Researcher: One aspartate stands out on this target, in the loop between a strand and a helix, because both chains of our antibody reach it. The target is the ArnR1-like winged helix-turn-helix domain-containing protein from a Thorarchaeota archaeon.

Target sequence: MSRKKVYRSKMRILADMMRAVQEAGVEGAGPTKILYAANLSHDRLTQYLEELLEKELITILDSNCSNKTYLLTDKGREFLREFVKVERFSEAFGIEI

Starting antibody Fv: VH: QVQLVQSGAEVKKPGSSVKVSCKASGGTIKYFQISWVRQAPGQGLEWMGWIKLLRDRTNYAQKFQGRVIITADESSNTAYMELNSLKSEDTAVYYCAKLLMYAYGESGSPNVQNLFIWGQGTMVTVSS VL: DIVLTQTPLSLPVSLGDQASISCRSSQSLLDRYGYTYLHWYLQKPGQSPKLLIYKVSNRASGVPDRFSGSGSGTDFTLKISRVEAEDLGVYFCSQEDENYIFTFGAGTKLELK

Predicted starting complex, target first:
């Protein structure tokens, strides 16, 4: 049986990761929570976490260096707000992003 | 907790260079944004630039462009600031500082104690 | 190239006085999302700066409620309702843009008369 693979755009994957961080609130999200919520492999998780950090969309909670916990920045929150608008626009035309 | 420990005080002659180190503990410098800020005696703070090691990016204040070089070494978990062509007005305490980026403005936001974690400062005296 | 101008540069007080420090920006600090990254610090001799107020009016954790910040656009104020001995030192305003380019005011020295 050939399983259908649903490809997400990189923007969608990053948004899914940031939503997982947002849902964790002030305590932040650990990498395992982000991995499962965004349906990622460990290699992809590391790659995309580093991109989100570099772009300042997430940050590391400073009190936990050995067990990294991620928080959403102001910039990351604004990204998600704008992404919702893009998502609604795309859905209105039947285009999945 | 993240801590930043800087190299010791230095006395330099005009025209020489200084390189100040900033060793991080309690975190991996690869993921930090490290700013360098100086303060001349009795004067205010002056931002010099920052480094983000993750993609080898730097940003320098226009005043210091061409004289300052900010680097970092992931293997030693240490950032560096080098200031060239020293003048007497470069006499100052030089701080490294790790930027703290928090989510603000939401109910239940983390208690914010600081926007930076500061090193202890390094006095650089430039005199003939 | 944003310039922050603090006034006064020196503010002599008696303990118990009300104190007010101004920080003016060369251009508006209001971003397109309604955020303003204007902060206030206290620096005591031989110490690194300590955060008092972030994003105009939010007290940092552990900062007494006698400290308040206000303002918008280009004009910002730090107020101390009753000065205590531990409040003496140099007060700085700071701002950063979206690229984390920082600028600082020259500082205001709060000192006993």
């Amino acid at each position: 049986m050939s399983r259908k693979k649903v490809y997400r755009s990189k923007m969608r994957i990053l948004a899914d990761m940031m939503r997982a961080v947002q849902e964790a609130g002030v305590e932040g999200a650990g990498p395992t929570k982000i991995l499962y919520a965004a349906n990622l492999s460990h290699d992809r998780l590391t790659q995309y976490l580093e991109e989100l950090l570099e772009k300042e969309l997430i940050t590391i909670l400073d009190s936990n260096c050995s067990n990294k916990t991620y928080l959403l920045t102001d910039k990351g929150r604004e990204f998600l707000r704008e992404f919702v608008k893009v998502e609604r626009f795309s859905e209105a035309f039947g285009i999945e992003i | 907790q993240v801590q930043l420990v800087q190299s010791g005080a230095e006395v330099k002659k005009p025209g020489s260079s200084v390189k100040v180190s900033c060793k991080a503990s309690g975190g991996t410098i690869k993921y930090f944004q490290i700013s360098w800020v100086r303060q001349a005696p009795g004067q205010g703070l002056e931002w010099m630039g920052w480094i983000k090691l993750l993609r080898d990016r730097t940003n320098y204040a226009q005043k210091f462009q061409g004289r300052v070089i900010i680097t970092a070494d992931e293997s030693s978990n240490t950032a560096y600031m080098e200031l060239n062509s020293l003048k007497s007005e470069d006499t100052a305490v030089y701080y490294c500082a790790k930027l703290l980026m928090y989510a603000y403005g939401e109910s239940g936001s983390p208690n914010v104690q600081n926007l930076f974690i500061w090193g202890q400062g390094t006095m650089v005296t430039v005199s003939s | 190239d944003i310039v922050l101008t603090q006034t006064p540069l020196s503010l002599p007080v008696s303990l118990g006085d009300q104190a007010s420090i101004s920080c003016r920006s060369s251009q508006s600090l209001l971003d397109r999302y309604g955020y303003t990254y204007l902060h206030w610090y206290l620096q005591k001799p031989g110490q690194s700066p300590k955060l008092l107020i972030y994003k105009v009016s939010n007290r940092a954790s552990g900062v007494p409620d006698r400290f308040s910040g206000s303002g918008s656009g280009t004009d910002f104020t730090l107020k101390i309702s009753r000065v205590e001995a531990e409040d003496l030192g140099v007060y700085f305003c700071s701002q950063e843009d979206e690229n984390y380019i920082f600028t600082f005011g020259a500082g205001t020295k709060l000192e006993l008369k």

Researcher: What holds the two together before we change anything?

Modeller: Both the structures and the binding verdicts here are computed from models, not measured. I number each chain sequentially, write HC and LC for the binder's heavy and light chains, and leave the target's residues unlabelled. That aspartate is Asp74: LC Tyr37 hydrogen-bonds to it and LC Lys55 forms a salt bridge with it. The site is rich in acids. HC Lys30 pairs with Glu50, HC Lys52 with Glu56, HC Arg57 with Glu54 and HC Lys98 with Asp62. Between the charges lie greasier spots, such as Leu53 and Ile60 under HC Tyr31 and Leu71 under HC Tyr102. This starting antibody is the first reference.

Researcher: Tell me plainly whether HC G27T, HC R55Y and LC Y37L together help or harm predicted binding.

Modeller: They harm it, by a large predicted margin, so the reference stays. In the reference, HC Gly27 in CDR-H1 only grazes Cys65, HC Arg55 in CDR-H2 lies against Glu54, and LC Tyr37 in CDR-L1 holds Asp74. The model finds no trustworthy placement for the variant, so its new contacts can't be read. One likely factor is that leucine cannot make tyrosine's side-chain hydrogen bond to Asp74.

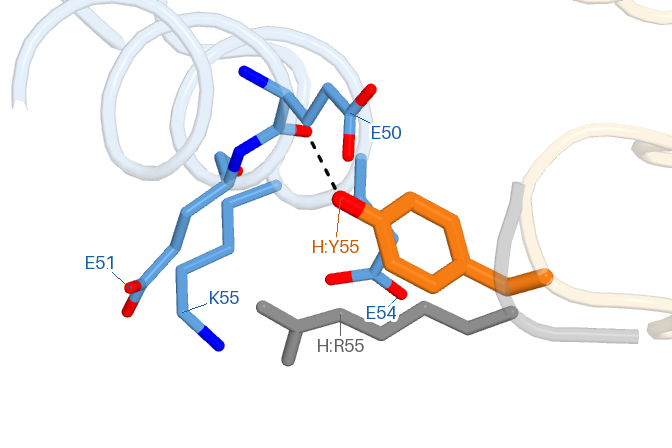
HC R55Y near Glu50, Glu51, Glu54 and Lys55, with the old side chain in gray, the new one in orange and the target's residues in blue. Here and below, any dashes link polar atoms that lie close in one sampled model; a bond that most other predictions lack is treated as absent in the text.

Researcher: Would swapping the reference for a design with HC G26A, HC G108F and HC I117L improve our predicted hit?

Modeller: No, it's a large predicted setback, and the reference is kept. HC Gly26 in CDR-H1 grazes Cys65, HC Gly108 in CDR-H3 grazes Val26, and HC Ile117, also in CDR-H3, has no steady contact. Again the variant has no reliable pose. Phenylalanine is far bulkier than glycine, so crowding at HC 108 is a plausible cause, though the three mutations can't be separated.

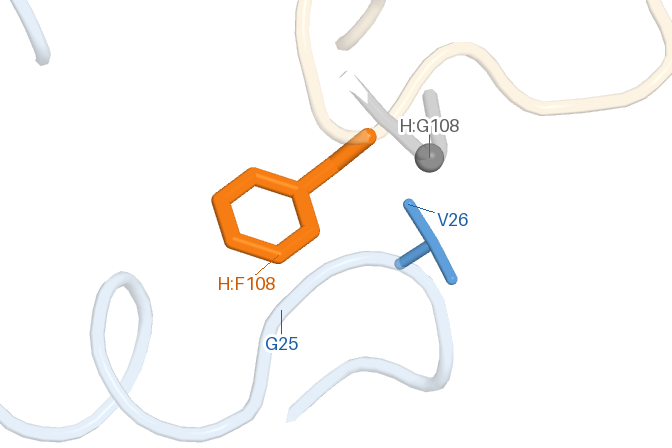
HC G108F near Gly25 and Val26, with the variant laid onto the earlier design's pose.

Researcher: Is the design with HC R57Y, LC Y37L and LC K55V predicted to bind the target more strongly?

Modeller: No, it appears to bind far more weakly, and the reference is unchanged. HC Arg57 in CDR-H2 has its salt bridge with Glu54, while LC Tyr37 in CDR-L1 and LC Lys55 in CDR-L2 both serve Asp74. The variant's pose is too uncertain to show what replaces them. Leucine and valine offer Asp74 neither a hydrogen bond nor a charge, which probably contributes.

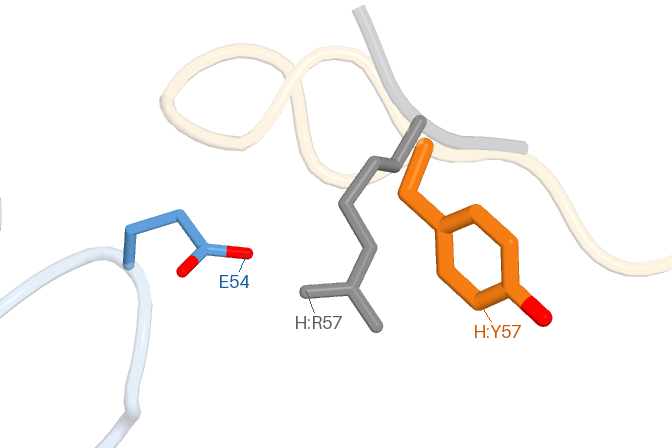
HC R57Y near Glu54, with the variant laid onto the earlier design's pose.

Researcher: Any predicted binding penalty from HC Q33R, HC Y102N and HC L115F?

Modeller: None; the prediction shows a bonus, and all three mutations carry into a new reference. In CDR-H1, HC Gln33 only grazes Glu56, whereas HC Arg33 forms a salt bridge with it. In CDR-H3, HC Tyr102 gives up Leu71; HC Asn102 sits against Thr73 and its backbone bonds to that of Asp74. HC Leu115, also in CDR-H3, touches nothing steadily, but HC Phe115 covers Thr59 and Leu71. HC Met101 loses Glu56 and Thr59. The added charge pair suits this acidic site and may help, but the three mutations share the credit.

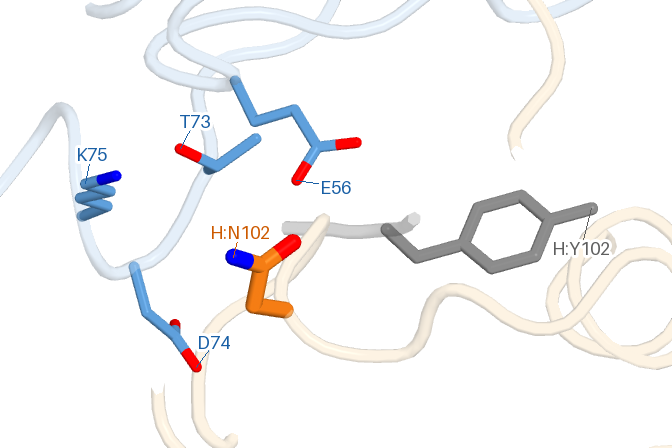
HC Y102N near Glu56, Thr73, Asp74 and Lys75, with the old binder laid onto the new pose.

Researcher: Relative to the reference, would HC Y104K, LC Y33R and LC Y100W be expected to raise or lower binding?

Modeller: Lower it, most likely, so the reference stands. In CDR-H3, HC Tyr104 rests on Val26, while HC Lys104 lies against Arg77 instead. In CDR-L1, LC Arg33 keeps tyrosine's contact with Glu78 and adds a salt bridge. In CDR-L3, LC Trp100 keeps both the packing and the hydrogen bond that LC Tyr100 has with Glu56. The weak spot may be HC Lys104, a positive charge set beside a positive arginine.

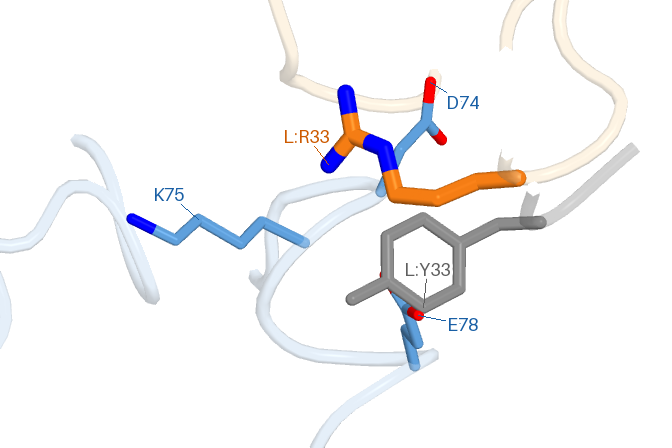
LC Y33R near Asp74, Lys75 and Glu78.

Researcher: Does predicted binding rise after HC L54E and HC R57D?

Modeller: No, it falls, and neither mutation is kept. Both residues sit in CDR-H2. HC Leu54 covers Glu50, Leu53 and Glu54; HC Glu54 still touches the target's Glu54 but brings a like charge close to Glu50. HC Arg57 has a salt bridge with Glu54, and HC Asp57 has no steady contact. Putting acids in front of acids is the probable fault, though the pair can't be split.

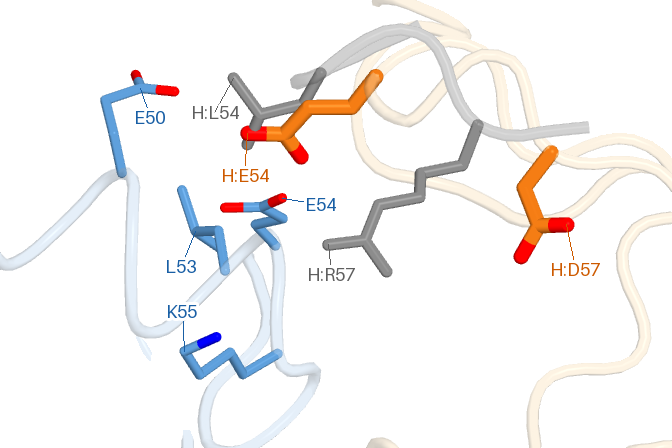
HC L54E and HC R57D near Glu50, Leu53, Glu54 and Lys55.

Researcher: Tell me plainly whether LC Y33N and LC Y37D help or harm predicted binding.

Modeller: They harm it, and the reference remains. Both lie in CDR-L1. LC Asn33 stays on Glu78, as tyrosine does, and gains hydrogen bonds to Glu78 and Arg81. LC Tyr37 both packs against Asp74 and hydrogen-bonds to it; LC Asp37 instead places a like charge nearby. That repulsion may outweigh the gains, which include a new salt bridge from LC Arg32 to Glu78.

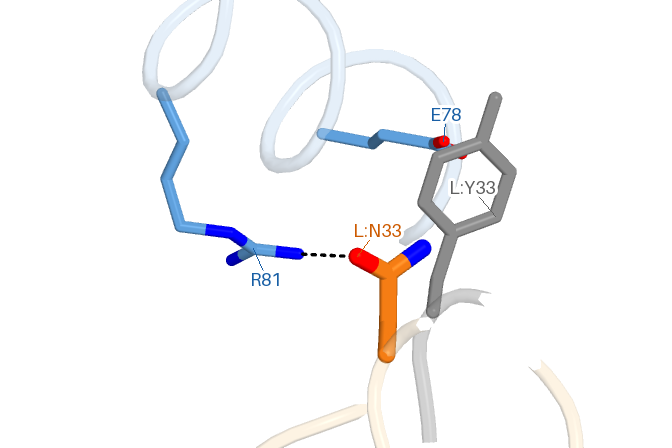
LC Y33N near Glu78 and Arg81.

Researcher: Would swapping the reference for a design with HC K52F, HC R55K and HC N111H improve our predicted hit?

Modeller: Yes, an improvement in the prediction, and all three mutations join the reference. In CDR-H2, HC Lys52 has a salt bridge with Glu56 and a hydrogen bond to the backbone of Leu53; HC Phe52 simply packs against Glu56. HC Lys55 stays on Glu54, as arginine does. In CDR-H3, HC His111 stays on Leu61, as asparagine does, and HC Asn114 now joins it there. HC Arg57 loses its salt bridge with Glu54. With charge pairs lost and little gained, the contacts don't really explain the rise.

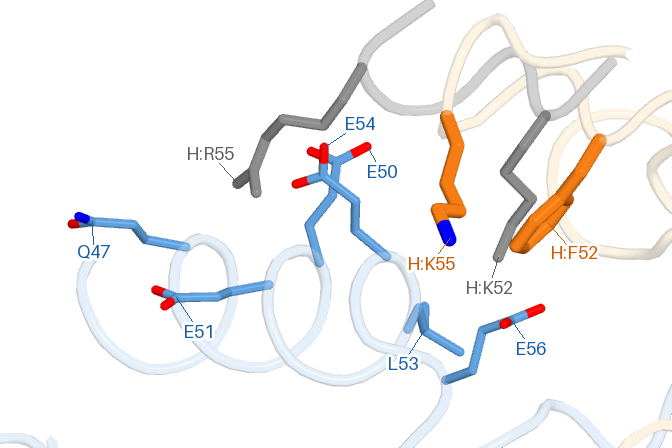
HC K52F and HC R55K near Gln47, Glu50, Glu51, Leu53, Glu54 and Glu56.

Researcher: Is the design with HC M101A and HC G108P predicted to bind the target more strongly?

Modeller: Yes, it appears to bind more strongly, and both mutations are carried forward. Both positions are in CDR-H3, and neither touches the target steadily before or after. The one visible gain is that HC Tyr104 now rests on Val26. That is a thin explanation, so the cause stays open.

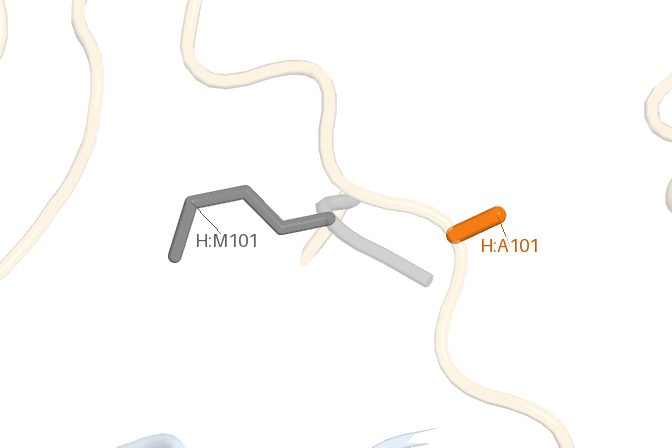
HC M101A, with the old binder laid onto the new pose and no target residue close enough to be drawn.

Researcher: Any predicted binding penalty from HC A103V and HC V112I?

Modeller: None, and no bonus either, so the reference is left as it is. In CDR-H3, the backbone of HC Ala103 hydrogen-bonds to Arg77. HC Val103 loses that bond and only skims Thr59, Leu72, Thr73 and Asp74. HC 112, in the same loop, has no steady contact with either residue. The lost bond seems to cost little in the prediction.

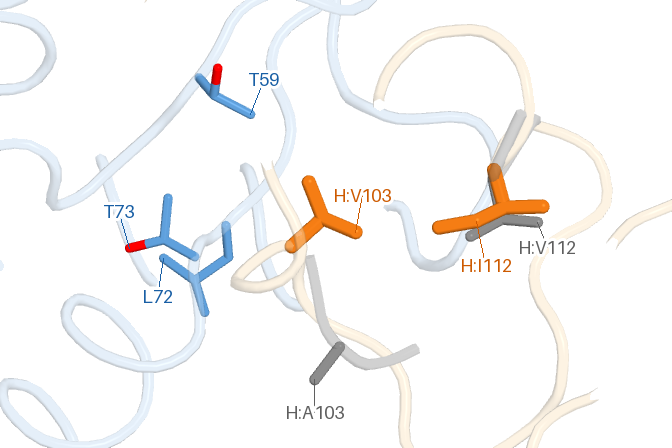
HC A103V and HC V112I near Thr59, Leu72 and Thr73, with the old binder laid onto the new pose.

Researcher: Relative to the reference, would HC L54F and HC Y104N be expected to raise or lower binding?

Modeller: Lower it, most likely, and the reference holds. In CDR-H2, HC Phe54 keeps leucine's contacts with Leu53 and Glu54 and adds Glu50. In CDR-H3, HC Tyr104 covers Val26 and Leu71, while HC Asn104 only brushes Leu72. HC Pro110 does move onto Val26. The smaller, more polar asparagine is a poor substitute on greasy residues, which probably matters here.

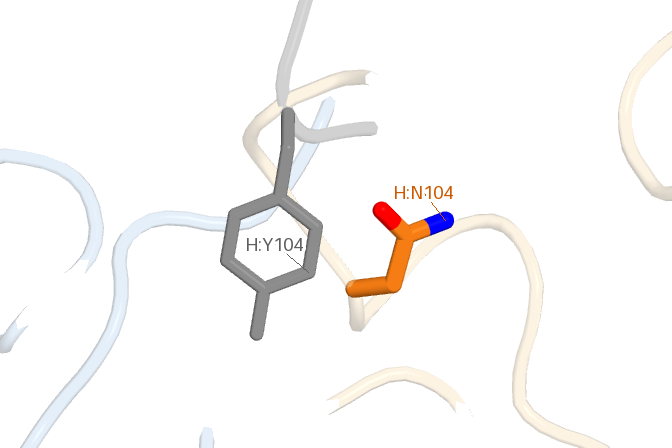
HC Y104N, with the old binder laid onto the new pose and no target residue close enough to be drawn.

Researcher: Does predicted binding rise after HC A103H and HC H111L?

Modeller: No, it falls, and the reference stays in place. Both are in CDR-H3. HC His103 trades the backbone bond to Arg77 for packing on Thr59 and Thr73. HC His111 packs on Glu27 and Leu61 and hydrogen-bonds to Glu27; HC Leu111 keeps only Leu61. HC Tyr104 also leaves Val26. Leucine can't hydrogen-bond through its side chain, so losing Glu27 may be part of the cost.

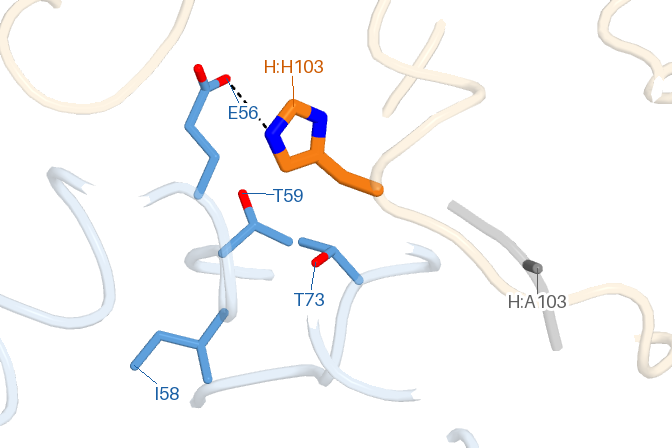
HC A103H near Glu56, Ile58, Thr59 and Thr73, with the old binder laid onto the new pose.

Researcher: Tell me plainly whether HC Y31G and HC Y104N help or harm predicted binding.

Modeller: They harm it, and the predicted loss is large; the reference doesn't change. HC Tyr31 in CDR-H1 hydrogen-bonds to Glu50 and covers Leu53 and Ile60, while HC Tyr104 in CDR-H3 covers Val26 and Leu71. The variant's pose can't be trusted, so its contacts stay unread. Glycine has no side chain to replace the tyrosine's, a likely contributor.

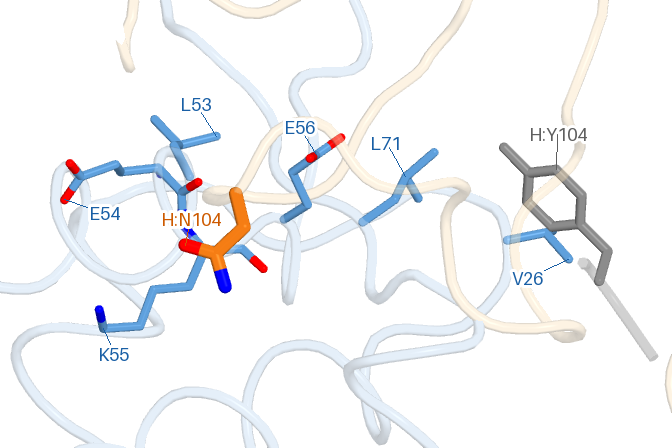
HC Y104N near Val26, Leu53, Glu54, Lys55, Glu56 and Leu71, with the variant laid onto the earlier design's pose.

Researcher: Would swapping the reference for a design with HC Y31N and LC Y35R improve our predicted hit?

Modeller: No, a predicted setback, so the reference is retained. In CDR-H1, HC Asn31 keeps Ile60 but loses Glu50 and Leu53. In CDR-L1, LC Tyr35 packs on Asp74; LC Arg35 forms salt bridges with Asp74 and Glu78, yet sits close to the like charges of Arg77 and Arg81. HC Lys55 also loses a salt bridge with Glu56. Asparagine's smaller reach at HC 31 may be one cause, but the two mutations aren't separated.

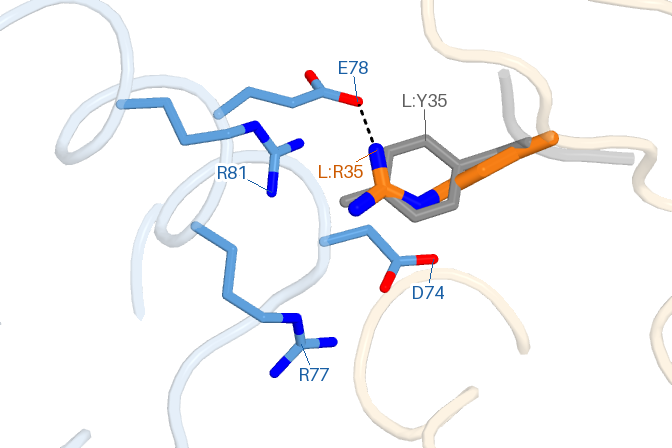
LC Y35R near Asp74, Arg77, Glu78 and Arg81.

Researcher: Is the design with HC N102Y, HC H111L and HC F115L predicted to bind the target more strongly?

Modeller: No, it appears to bind far more weakly, and the reference is untouched. All three are in CDR-H3. HC Tyr102 gains a backbone-to-backbone hydrogen bond with Asp74, where asparagine only grazes its neighbours. HC Leu111 still packs on Glu27 and Leu61 but loses the hydrogen bond to Glu27. HC Phe115 covers Thr59, Ile60, Leu61 and Leu71, while HC Leu115 merely brushes Leu61. Losing that broad aromatic cover is the likeliest cause.

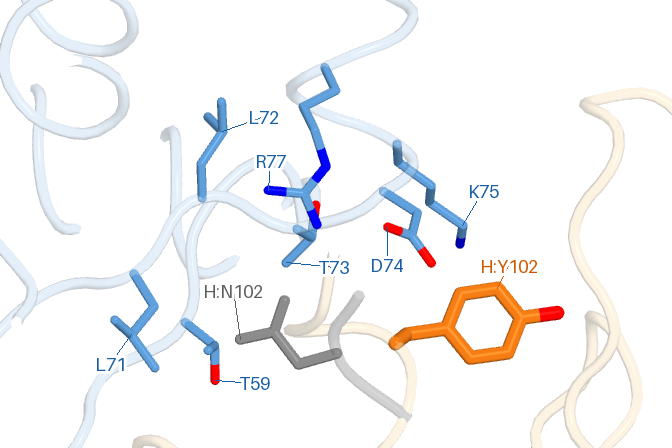
HC N102Y near Thr59, Leu71, Leu72, Thr73, Asp74, Lys75 and Arg77.

Researcher: Any predicted binding penalty from HC T28S, HC R57K and HC A103V?

Modeller: None, and no bonus either; the reference stays. HC 28 in CDR-H1 and HC 57 in CDR-H2 have no steady contact before or after. In CDR-H3, HC Val103 swaps alanine's backbone bond to Arg77 for packing on Thr59 and Leu71. One contact may simply offset the other.

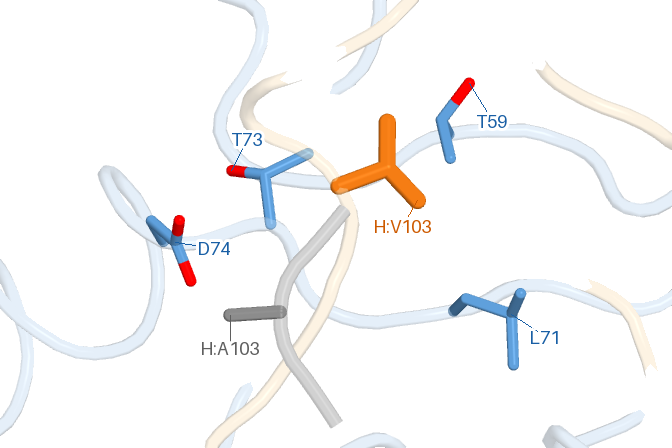
HC A103V near Thr59, Leu71, Thr73 and Asp74, with the old binder laid onto the new pose.

Researcher: Relative to the reference, would HC R57K, HC A103V and HC S109N be expected to raise or lower binding?

Modeller: Neither; it would likely leave binding unchanged, and the reference is kept. HC 57 in CDR-H2 still touches nothing steadily. In CDR-H3, HC Val103 gives up the backbone bond to Arg77 and packs on Thr59, while HC 109 grazes Val26 as serine or asparagine. HC Tyr104 leaves Val26 and Leu71, but HC Pro110 reaches Val26 and LC Tyr35 hydrogen-bonds to Glu78. Gains and losses seem to balance.

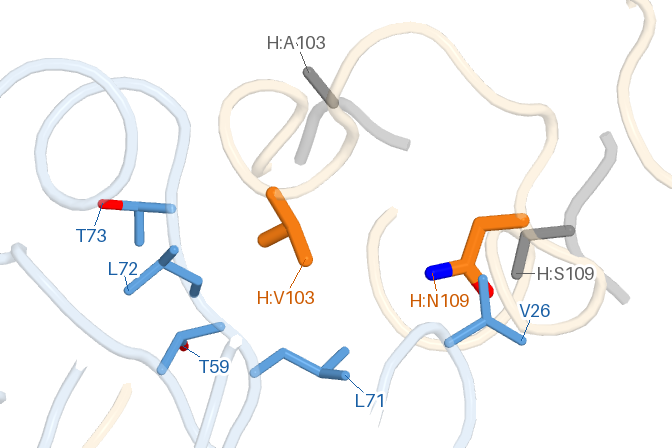
HC A103V and HC S109N near Val26, Thr59, Leu71, Leu72 and Thr73, with the old binder laid onto the new pose.

Researcher: Does predicted binding rise after HC F115Y, LC Y35L and LC Y37V?

Modeller: No, it falls a long way, and none of the three is kept. In CDR-H3, HC Tyr115 holds Leu61 and Leu71 but loses Thr59 and Ile60. In CDR-L1, LC Leu35 still packs on Asp74, while LC Val37 loses both its packing and its hydrogen bond there. Valine can't make that side-chain bond, a probable part of the loss.

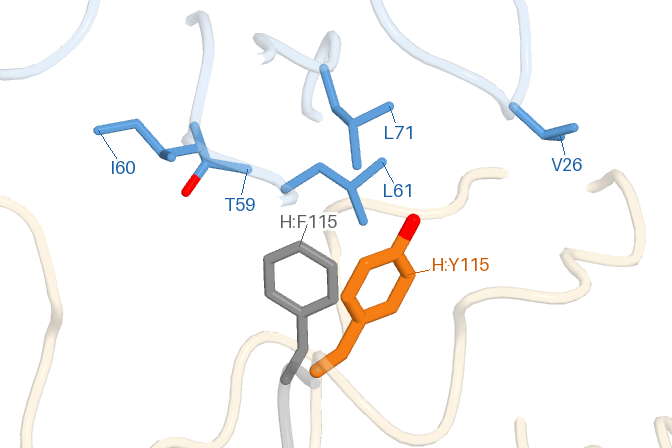
HC F115Y near Val26, Thr59, Ile60, Leu61 and Leu71.

Researcher: Which design ends up best, and what does it carry?

Modeller: The best is the reference set by HC M101A and HC G108P. It also carries HC Q33R, Y102N, L115F, K52F, R55K and N111H, with LC unchanged. It is predicted to bind far better than the starting antibody, though confidence in its modelled interface is only moderate.

Final antibody Fv: VH: QVQLVQSGAEVKKPGSSVKVSCKASGGTIKYFRISWVRQAPGQGLEWMGWIFLLKDRTNYAQKFQGRVIITADESSNTAYMELNSLKSEDTAVYYCAKLLANAYGESPSPHVQNFFIWGQGTMVTVSS VL: DIVLTQTPLSLPVSLGDQASISCRSSQSLLDRYGYTYLHWYLQKPGQSPKLLIYKVSNRASGVPDRFSGSGSGTDFTLKISRVEAEDLGVYFCSQEDENYIFTFGAGTKLELK

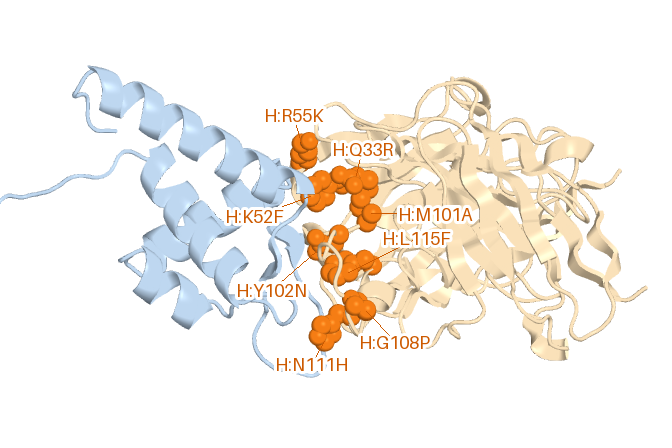
The whole final complex, with the target in pale blue, the binder in pale orange and the side chains that differ from the start as orange spheres.

Researcher: So what does this target want from a binder?

Modeller: The predictions favor three things. First, aromatic cover on the greasy patches: HC Phe115 over Thr59, Ile60, Leu61 and Leu71, HC Tyr104 on Val26 and Leu71, and HC Tyr31 on Leu53 and Ile60 with a hydrogen bond to Glu50. Every replacement tried at these three positions from the improved references sits in a losing design, though always alongside other mutations.

Second, positive or hydrogen-bonding side chains facing the acids: HC Arg33 and HC Lys55 at Glu56, HC Lys98 at Asp62, HC His111 at Glu27, and LC Tyr37 and LC Lys55 at Asp74. Leucine, valine and aspartate at LC 37 all appear in losing designs. Not every charge pair is needed, since HC Lys52 and HC Arg57 lose theirs in a design that improves.

Third, restraint. Avoid acids facing Glu50 or Asp74, and be wary of positive charges near Arg77 and Arg81. Proline at HC 108 sits in a winning design and phenylalanine in a losing one, but neither is tested alone. HC 103 tolerates valine, and HC 57 tolerates lysine once its salt bridge is gone, so the predictions give little reason to spend mutations there.